The target is the bacterial large ribosomal subunit protein uL24: MKIKKGDNVIVIAGKDRGKTGKVEKVFTKTDMVLVEGVNVITKHQKNRRSGSQGQVVKKAAPVHVSNVALSEGGKPVRVGYKQEGEKKARVSRKSGKTI

The starting binder is an antibody Fv: VH: EVQLVESGGGLVQPGGSLRLSCAASGYTYDFYAMNWVRQAPGKGLEWVGDIGNIGGITNYNQNFKDRFTISRDKSKNTAYLQMNSLRAEDTAVYYCARLVFSAEILFTLLYWGQGTLVTVSS VL: DIQMTQSPSSLSASVGDRVTITCRASESVTNNGNNFLNWFQQKPGKAPKLLIYSASSLQSGVPSRFSGSGSGTDFTLTISSLQPEDFATYYCHQSLGGSQAFGQGTKVEIK

Modelled complex:
Amino acid sequence: MKIKKGDNVIVIAGKDRGKTGKVEKVFTKTDMVLVEGVNVITKHQKNRRSGSQGQVVKKAAPVHVSNVALSEGGKPVRVGYKQEGEKKARVSRKSGKTI
Amino acid sequence: EVQLVESGGGLVQPGGSLRLSCAASGYTYDFYAMNWVRQAPGKGLEWVGDIGNIGGITNYNQNFKDRFTISRDKSKNTAYLQMNSLRAEDTAVYYCARLVFSAEILFTLLYWGQGTLVTVSS
Amino acid sequence: DIQMTQSPSSLSASVGDRVTITCRASESVTNNGNNFLNWFQQKPGKAPKLLIYSASSLQSGVPSRFSGSGSGTDFTLTISSLQPEDFATYYCHQSLGGSQAFGQGTKVEIK
Repeated sequence: MKIKKGDNVIVIAGKDRGKTGKVEKVFTKTDMVLVEGVNVITKHQKNRRSGSQGQVVKKAAPVHVSNVALSEGGKPVRVGYKQEGEKKARVSRKSGKTI
Repeated sequence: EVQLVESGGGLVQPGGSLRLSCAASGYTYDFYAMNWVRQAPGKGLEWVGDIGNIGGITNYNQNFKDRFTISRDKSKNTAYLQMNSLRAEDTAVYYCARLVFSAEILFTLLYWGQGTLVTVSS
Repeated sequence: DIQMTQSPSSLSASVGDRVTITCRASESVTNNGNNFLNWFQQKPGKAPKLLIYSASSLQSGVPSRFSGSGSGTDFTLTISSLQPEDFATYYCHQSLGGSQAFGQGTKVEIK
């Protein structure tokens, strides 16, 4: 199963197991994805221009595609395909909706 | 039918080591992770940790992560609990249990073994 | 780690009584409408048996007198009319994230 930007996924392994989110970016060379709200780390950033003290920011880190599954309505989904013109569209086998 | 059989329990002295095994049989495609759960005599259930079906990713109860290691042999469909530096308070029945994941059942300990007793005593 | 607190620790009841057990999580075990909260029954010398998954879904083969409710941090197991085979210890369990936990248990004893 190929995970694409914009997909809704549920995390199936590791510390974030059970969390859902939207795929914001795909890293095809490493089979990693950024998922909204998943694998969030805390980072200190310095701000040398303003003379202010550093800031604490929260930033998502990538997770491997094997650690997520496609979701529909917050639940894992089985994927099918239907022909739409020259391309195949992914559909939910349960609902029949394009995903 | 899914069956889980723990083995390797017994009497061990404080400071000793023991490796428990959980042999699984029967097919289920909704299996997700093998878990170890323990229960001291007269006490409640305590989750020890798990190992995932995909990638062998482990999670541990923080109380055990320095002394206990979970591993598996995929070819034997067997998970292991290596316990080191054992203490009297580790005396318990140790269960293995399968965490299942499907569209209907999200991460629930559906299948349990019968347990193996570990006694840590001088 | 998420702590799970059950109440009461024990209770005495008669056949036919309505029994209510509560479970409170130290942080939400609900994510995107999914409740990662399960209930187990355990009889002496036996492994735990799943009763309720996803807070309110009845496991196959479990009598309908068992029901579950709640979301977020507060959950309830109810036995509507206690039967002789229901005298056991009951545990709630959370499975959200990489750290699982059980409540300390509620022993239901015959009066």

Binder residues carry HC or LC for the heavy or light chain, and unprefixed residues belong to the target. Numbering is sequential along each chain. Every structure here is a computed model, and whether a substitution helps, harms or preserves binding is likewise calculated, not measured.

The site runs from I10 to T20, through a loop containing I12, G14, K15 and R17, and extends to S66, N67, A69 and a second loop around G74 to R78. At the start, HC Y32, HC F101 and HC F107 gather around I12, while HC D50 forms a salt bridge with R17. CDR-L3 hydrogen bonds to the backbone of K15 and R17, and CDR-L1 covers G18 to T20 and reaches G74 and K75. Each variant is built on the running best, initially this design, and its substitutions carry forward only if it ranks higher.

## Variant 1

HC F107Y with LC F36M/G98D ranks far below the start. In the starting design, HC F107 lies against I12, R17 and G18, LC F36 covers G18, and LC G98 bonds to the K15 backbone. The variant has no reliable pose, so crowding by the added hydroxyl or the aspartate is only a guess.

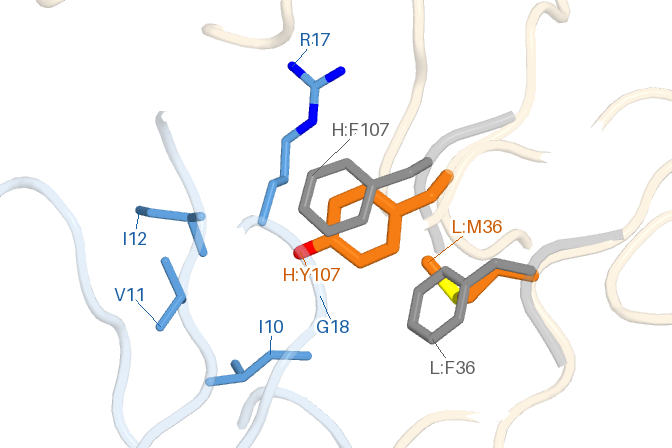
HC F107Y and LC F36M overlaid on the earlier pose near I12, R17 and G18, with old side chains gray, new ones orange and target residues blue. Dashes in these pictures mark polar contacts in a single prediction; the description keeps to bonds found in a majority of the models.

## Variant 2

With LC F36Y/L96Y, predicted affinity rises, and this becomes the running best. LC Y36 still covers G18 and adds a hydrogen bond to its backbone. LC Y96 spans R17, G18 and K19, where leucine reached only G18. A glycine leaves its backbone exposed, which plausibly suits flat rings with polar tips, although the two contributions cannot be separated here. Nearby, LC G97 gains another hydrogen bond to R17, and LC G98 switches its backbone bond from K15 to G14.

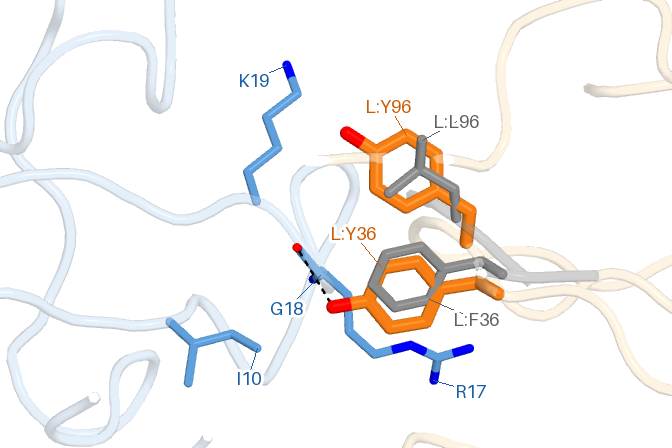
LC F36Y/L96Y beside R17, G18 and K19.

## Variant 3

HC F101L with LC N31D/Y96L is predicted to destabilize the complex greatly. HC L101 keeps P76 but gives up the phenylalanine's contacts with I10 and I12, and LC L96 retreats to G18 alone. LC D31 adds a hydrogen bond to T20. Thinner packing on both chains probably outweighs that polar gain.

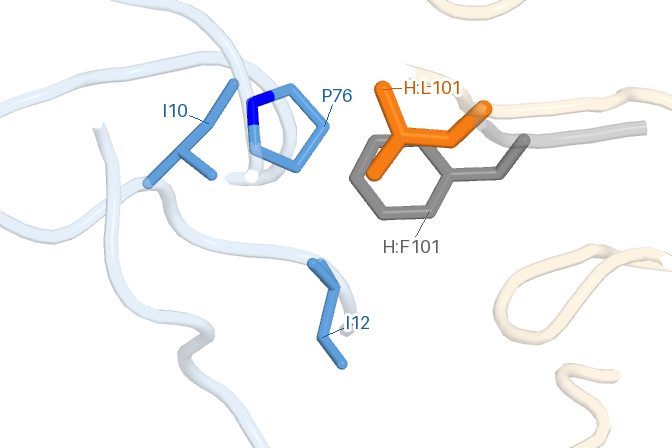
HC F101L with I10, I12 and P76.

## Variant 4

Predicted affinity falls sharply with HC Y32M/F101Y. HC Y32 bonded to the I12 backbone and lay against I12 and R17, whereas methionine finds no lasting partner. HC Y101 holds I12 and P76 but loses I10. Both substitutions disturb the cover over the hydrophobic patch, and either could be responsible.

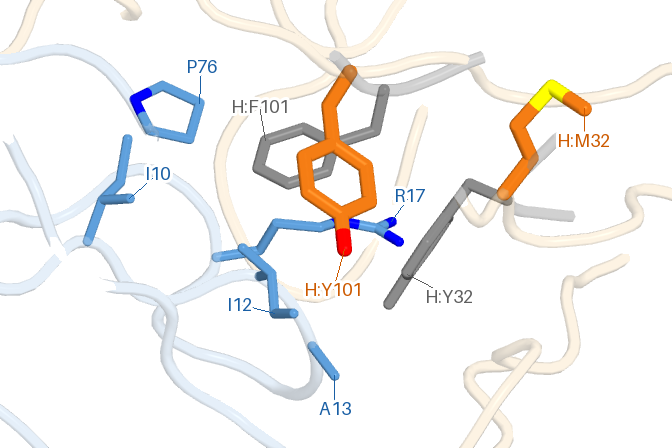
HC Y32M/F101Y around I10, I12, R17 and P76.

## Variant 5

HC F101D/S102N/F107W ranks much lower. HC S102 only grazed P76, but the two phenylalanines together covered I10, I12, R17 and P76. No dependable binding mode emerges. A carboxylate facing hydrophobic residues should be costly to bury, and tryptophan may be too large for its space.

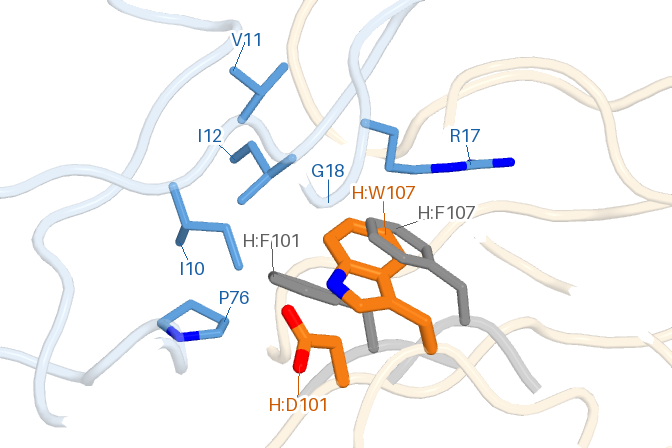
HC F101D/F107W near I10, I12, R17 and P76.

## Variant 6

LC N32G/S95G/Y96L is predicted to be deleterious. LC G32 loses the asparagine's hydrogen bond and packing with T20, LC G95 no longer makes the serine's backbone bond to R17, and LC L96 lets go of R17 and K19. Each substitution trims a contact, and new packing from HC L99 and HC F107 apparently does not compensate.

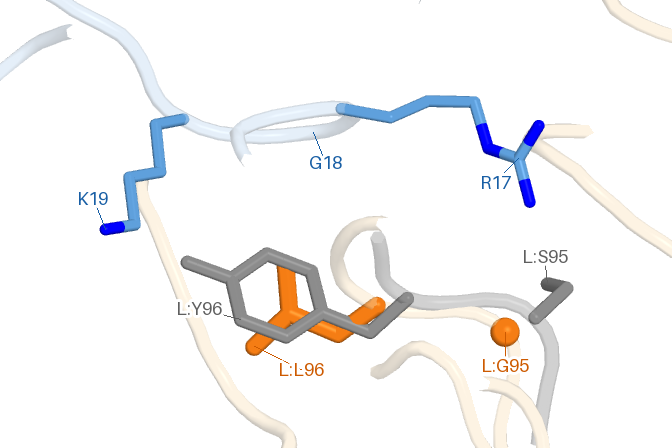
LC S95G/Y96L alongside R17, G18 and K19.

## Variant 7

Predicted affinity is lower for LC N32L/N34Q/S95D. LC L32 touches T20 and G74 but cannot supply the asparagine's hydrogen bond. LC Q34 exchanges bonds to G74 and K75 for one to the G73 backbone. LC D95 gains a salt bridge to R17 in place of a backbone bond, seemingly too little to offset the disturbed polar contacts of CDR-L1.

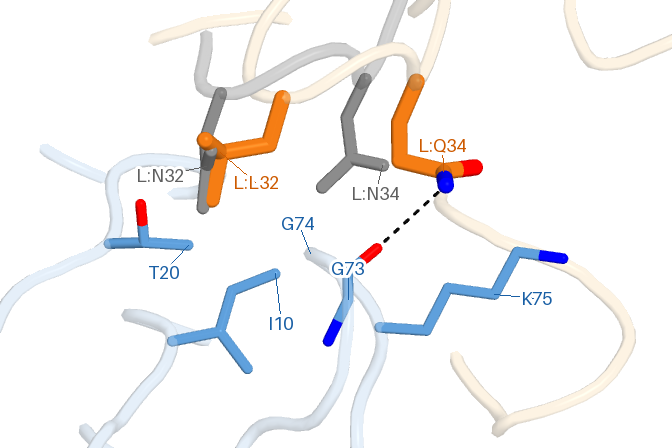
LC N32L/N34Q with T20, G73, G74 and K75.

## Variant 8

HC S102T with LC Y36N/Y96F ranks far lower. LC N36 loses the tyrosine's packing and hydrogen bond at G18, and LC F96 keeps G18 and K19 but not R17. HC T102, like serine, merely brushes P76. The light chain losses, which include one bond from LC G97 to R17, are the likelier cause.

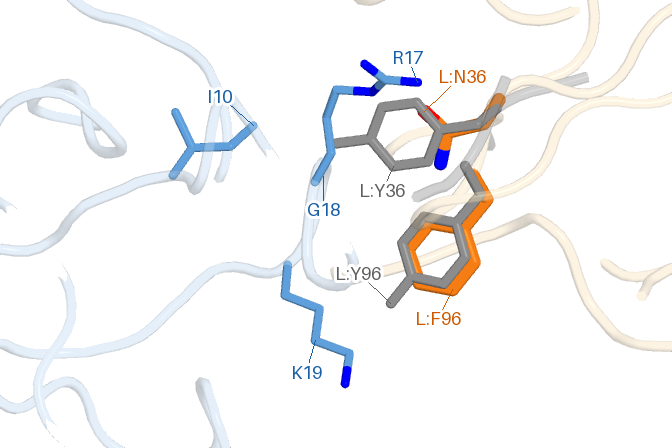
LC Y36N/Y96F near R17, G18 and K19.

## Variant 9

HC L99D with LC G97K is predicted to be neutral, so neither is kept. HC D99 turns a marginal contact with R17 into a salt bridge. LC K97 retains the backbone-to-backbone bond with R17 but loses the glycine's other bond to it. The effects may cancel, or the new ion pair may only repay the cost of stripping water from the aspartate.

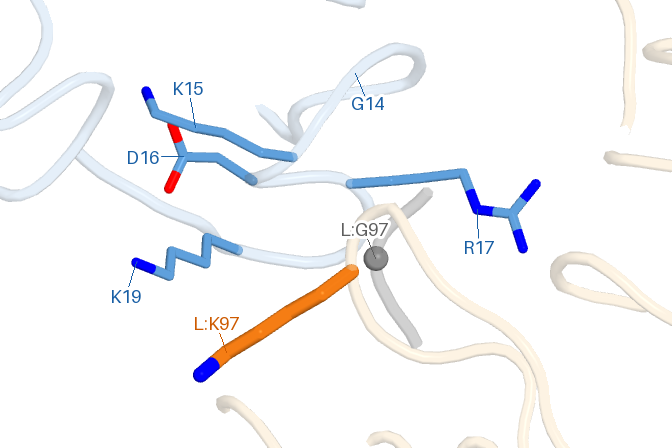
LC G97K beside G14 to R17 and K19.

## Variant 10

Combining HC S102E with LC N34F/Y96F makes predicted affinity fall steeply. LC F34 rests on G74 and K75 without the asparagine's hydrogen bonds, and LC F96 again loses R17. HC E102 remains peripheral, now near R78 instead of P76. Removing polar groups from the light chain probably costs more than a new salt bridge between HC D30 and R78 returns.

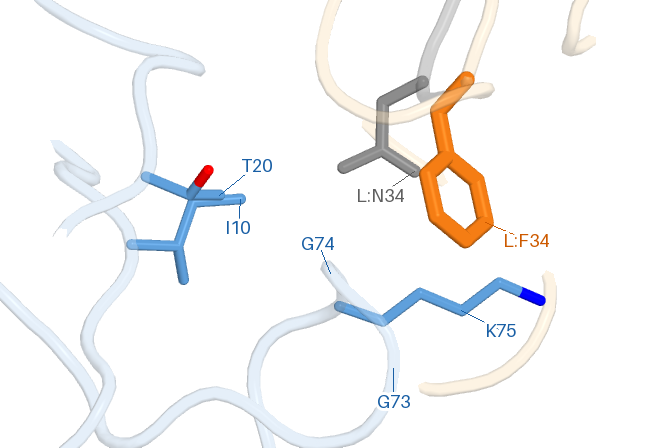
LC N34F with T20, G74 and K75.

## Variant 11

LC N32I/G98A is predicted to be strongly deleterious. LC N32 hydrogen bonded to T20 and LC G98 to the G14 backbone, but the variant cannot be placed with confidence. Isoleucine has no side-chain hydrogen bond to offer, and even a methyl group may be unwelcome where two backbones approach so closely.

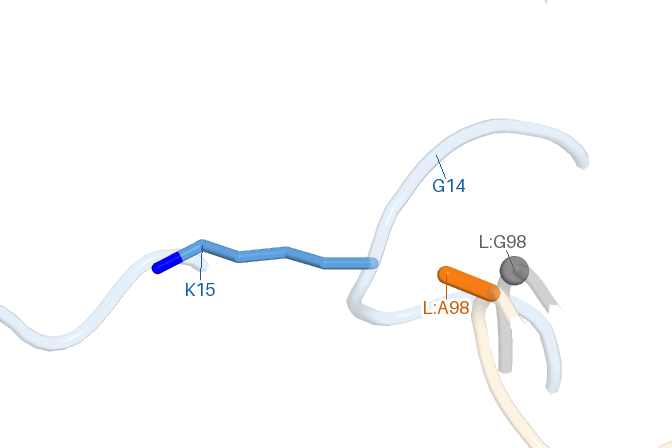
LC G98A next to G14 and K15.

## Variant 12

Predicted affinity is much lower with HC D50Q/L99T. Both original residues only skim R17 in the running best, and the variant's pose is uncertain, so the contacts do not explain the drop. Removing a negative charge near the arginine may contribute.

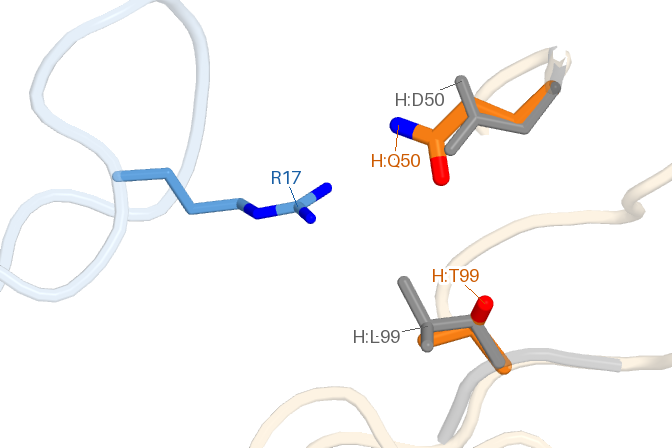
HC D50Q/L99T superimposed on the earlier pose beside R17.

## Variant 13

HC S102T/A103P with LC Y36F ranks about level with the running best, which stays in place. HC P103 packs against P76 and R78, where alanine hardly reached the target, and HC T102 remains marginal. LC F36 still covers G18 but lacks the hydrogen bond, while HC F31 takes over from HC Y32 at I12. Gains and losses may balance. Read alongside variant 8, this suggests that the ring at LC position 36 matters more than its hydroxyl.

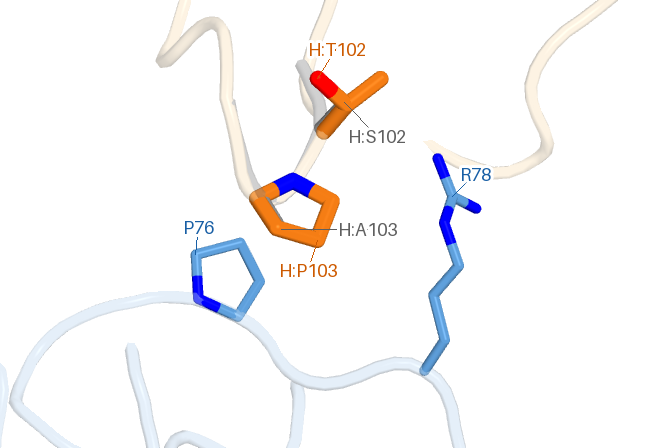
HC S102T/A103P with P76 and R78.

## Variant 14

HC F107N with LC N32K is predicted to destabilize the complex severely. The old residues supplied packing on I12 and R17 and a hydrogen bond to T20, and modelling gives no trustworthy arrangement for the new ones. Asparagine probably cannot fill the ring's space, and lysine brings positive charge to an already basic surface.

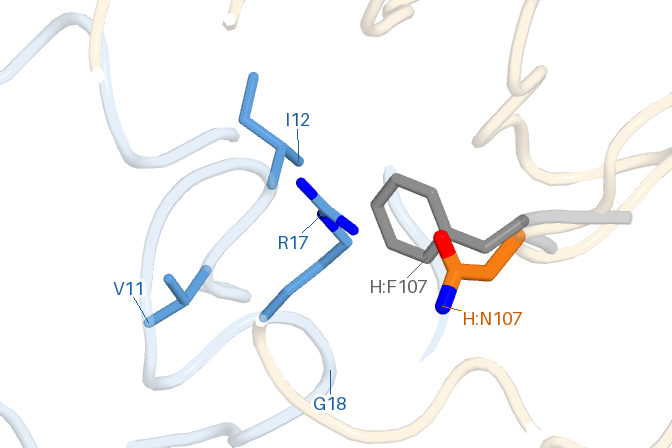
HC F107N near I12, R17 and G18.

## Variant 15

LC Y36R/G98D ranks far beneath the running best. These positions met the target backbone at G18 and G14 respectively, and their new contacts cannot be read because the pose is unresolved. Arginine could be repelled by R17 and K19, while aspartate may not fit where glycine did.

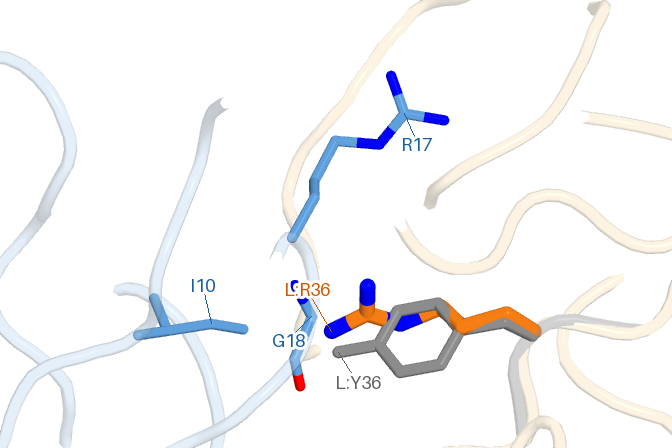
LC Y36R laid onto the earlier pose with I10, R17 and G18.

## Variant 16

For HC Y29D/S102R with LC G97E, predicted affinity falls. LC E97 gains packing and a salt bridge with K19 but loses one of the glycine's bonds to R17, and neighbouring LC G98 loses its bond to G14. HC D29 gives up a faint contact with R78, and HC R102 still only brushes P76. Weaker backbone pairing, or extra positive charge near a basic loop, may outweigh the salt bridge.

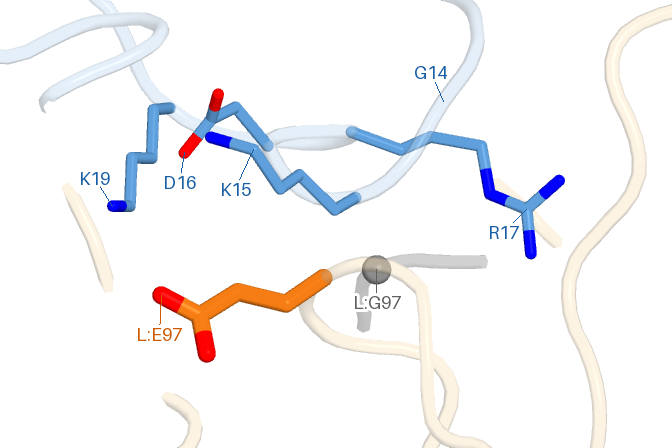
LC G97E with G14, R17 and K19.

## Variant 17

HC A33E/I57T/F101L is predicted to be beneficial and becomes the running best. Neither HC A33 nor HC I57 had a steady partner. Now HC E33 packs against A13 and R17 and forms a salt bridge with the arginine, while HC T57 hydrogen bonds to N67. HC L101 loses I10 but keeps P76 and, unlike in variant 3, I12.

Around them, HC F31 settles on I12 and A69 as HC Y32 leaves I12, and HC I54 meets S66. The new polar contacts and wider footprint plausibly drive the gain, though no substitution is tested alone.

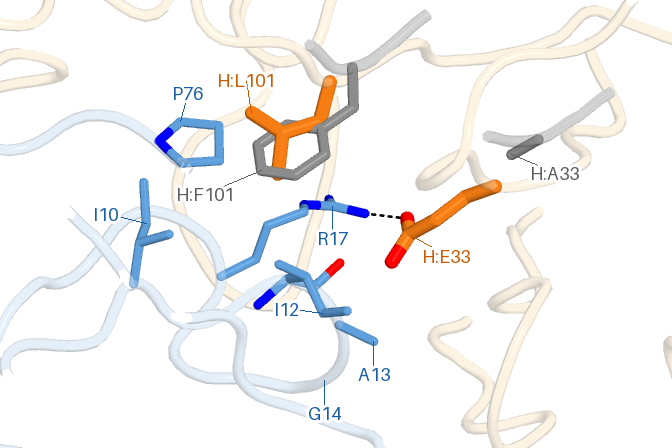
HC A33E/F101L among I12, A13, R17 and P76.

## Variant 18

HC E33D/F107Y with LC G97S ranks much lower. All three original residues engage R17, through a salt bridge, ring packing and backbone hydrogen bonds respectively. The variant yields no convincing pose. Aspartate may fall short of the arginine, and the added hydroxyls may crowd its surroundings.

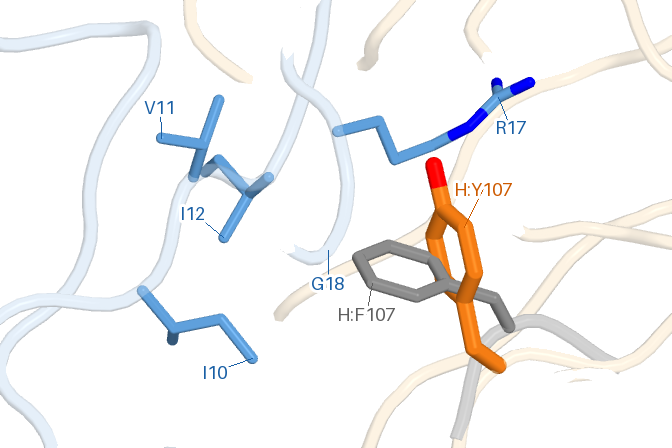
HC F107Y placed on the earlier pose near I12, R17 and G18.

## What this target wants

The overall best is variant 17, carrying HC A33E/I57T/F101L and LC F36Y/L96Y. It ranks far higher than the start, and its interface is predicted with moderate confidence.

Its sequence is: VH: EVQLVESGGGLVQPGGSLRLSCAASGYTYDFYEMNWVRQAPGKGLEWVGDIGNIGGTTNYNQNFKDRFTISRDKSKNTAYLQMNSLRAEDTAVYYCARLVLSAEILFTLLYWGQGTLVTVSS VL: DIQMTQSPSSLSASVGDRVTITCRASESVTNNGNNYLNWFQQKPGKAPKLLIYSASSLQSGVPSRFSGSGSGTDFTLTISSLQPEDFATYYCHQSYGGSQAFGQGTKVEIK

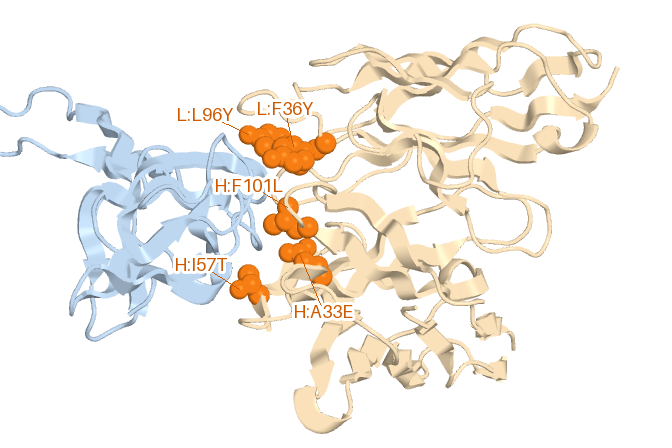
The whole final complex, with the target pale blue, the binder pale orange and side chains that differ from the start as orange spheres.

The predictions favor a binder that surrounds R17, with acidic side chains at HC E33 and HC D50, packing from HC L99 and HC F107, and backbone hydrogen bonds from CDR-L3. Beside it, I12 and P76 call for hydrophobic cover, shared among HC F31, HC L101 and HC F107. Over G18 and K19, the models prefer aromatic rings: tyrosine at LC position 96, and tyrosine or possibly phenylalanine at LC position 36. Small polar side chains suit the rim, with LC N32 at T20, LC N34 at G74 and K75, and HC T57 at N67.

The predictions argue most consistently against replacing HC F107 or LC G98, since every variant that does so loses a reliable pose, though always alongside other substitutions. They also disfavor shrinking the light chain rings or swapping the rim asparagines for hydrophobic residues. Finally, an extra salt bridge to this basic surface does not guarantee higher predicted affinity, particularly when existing hydrogen bonds from the light chain are lost along the way.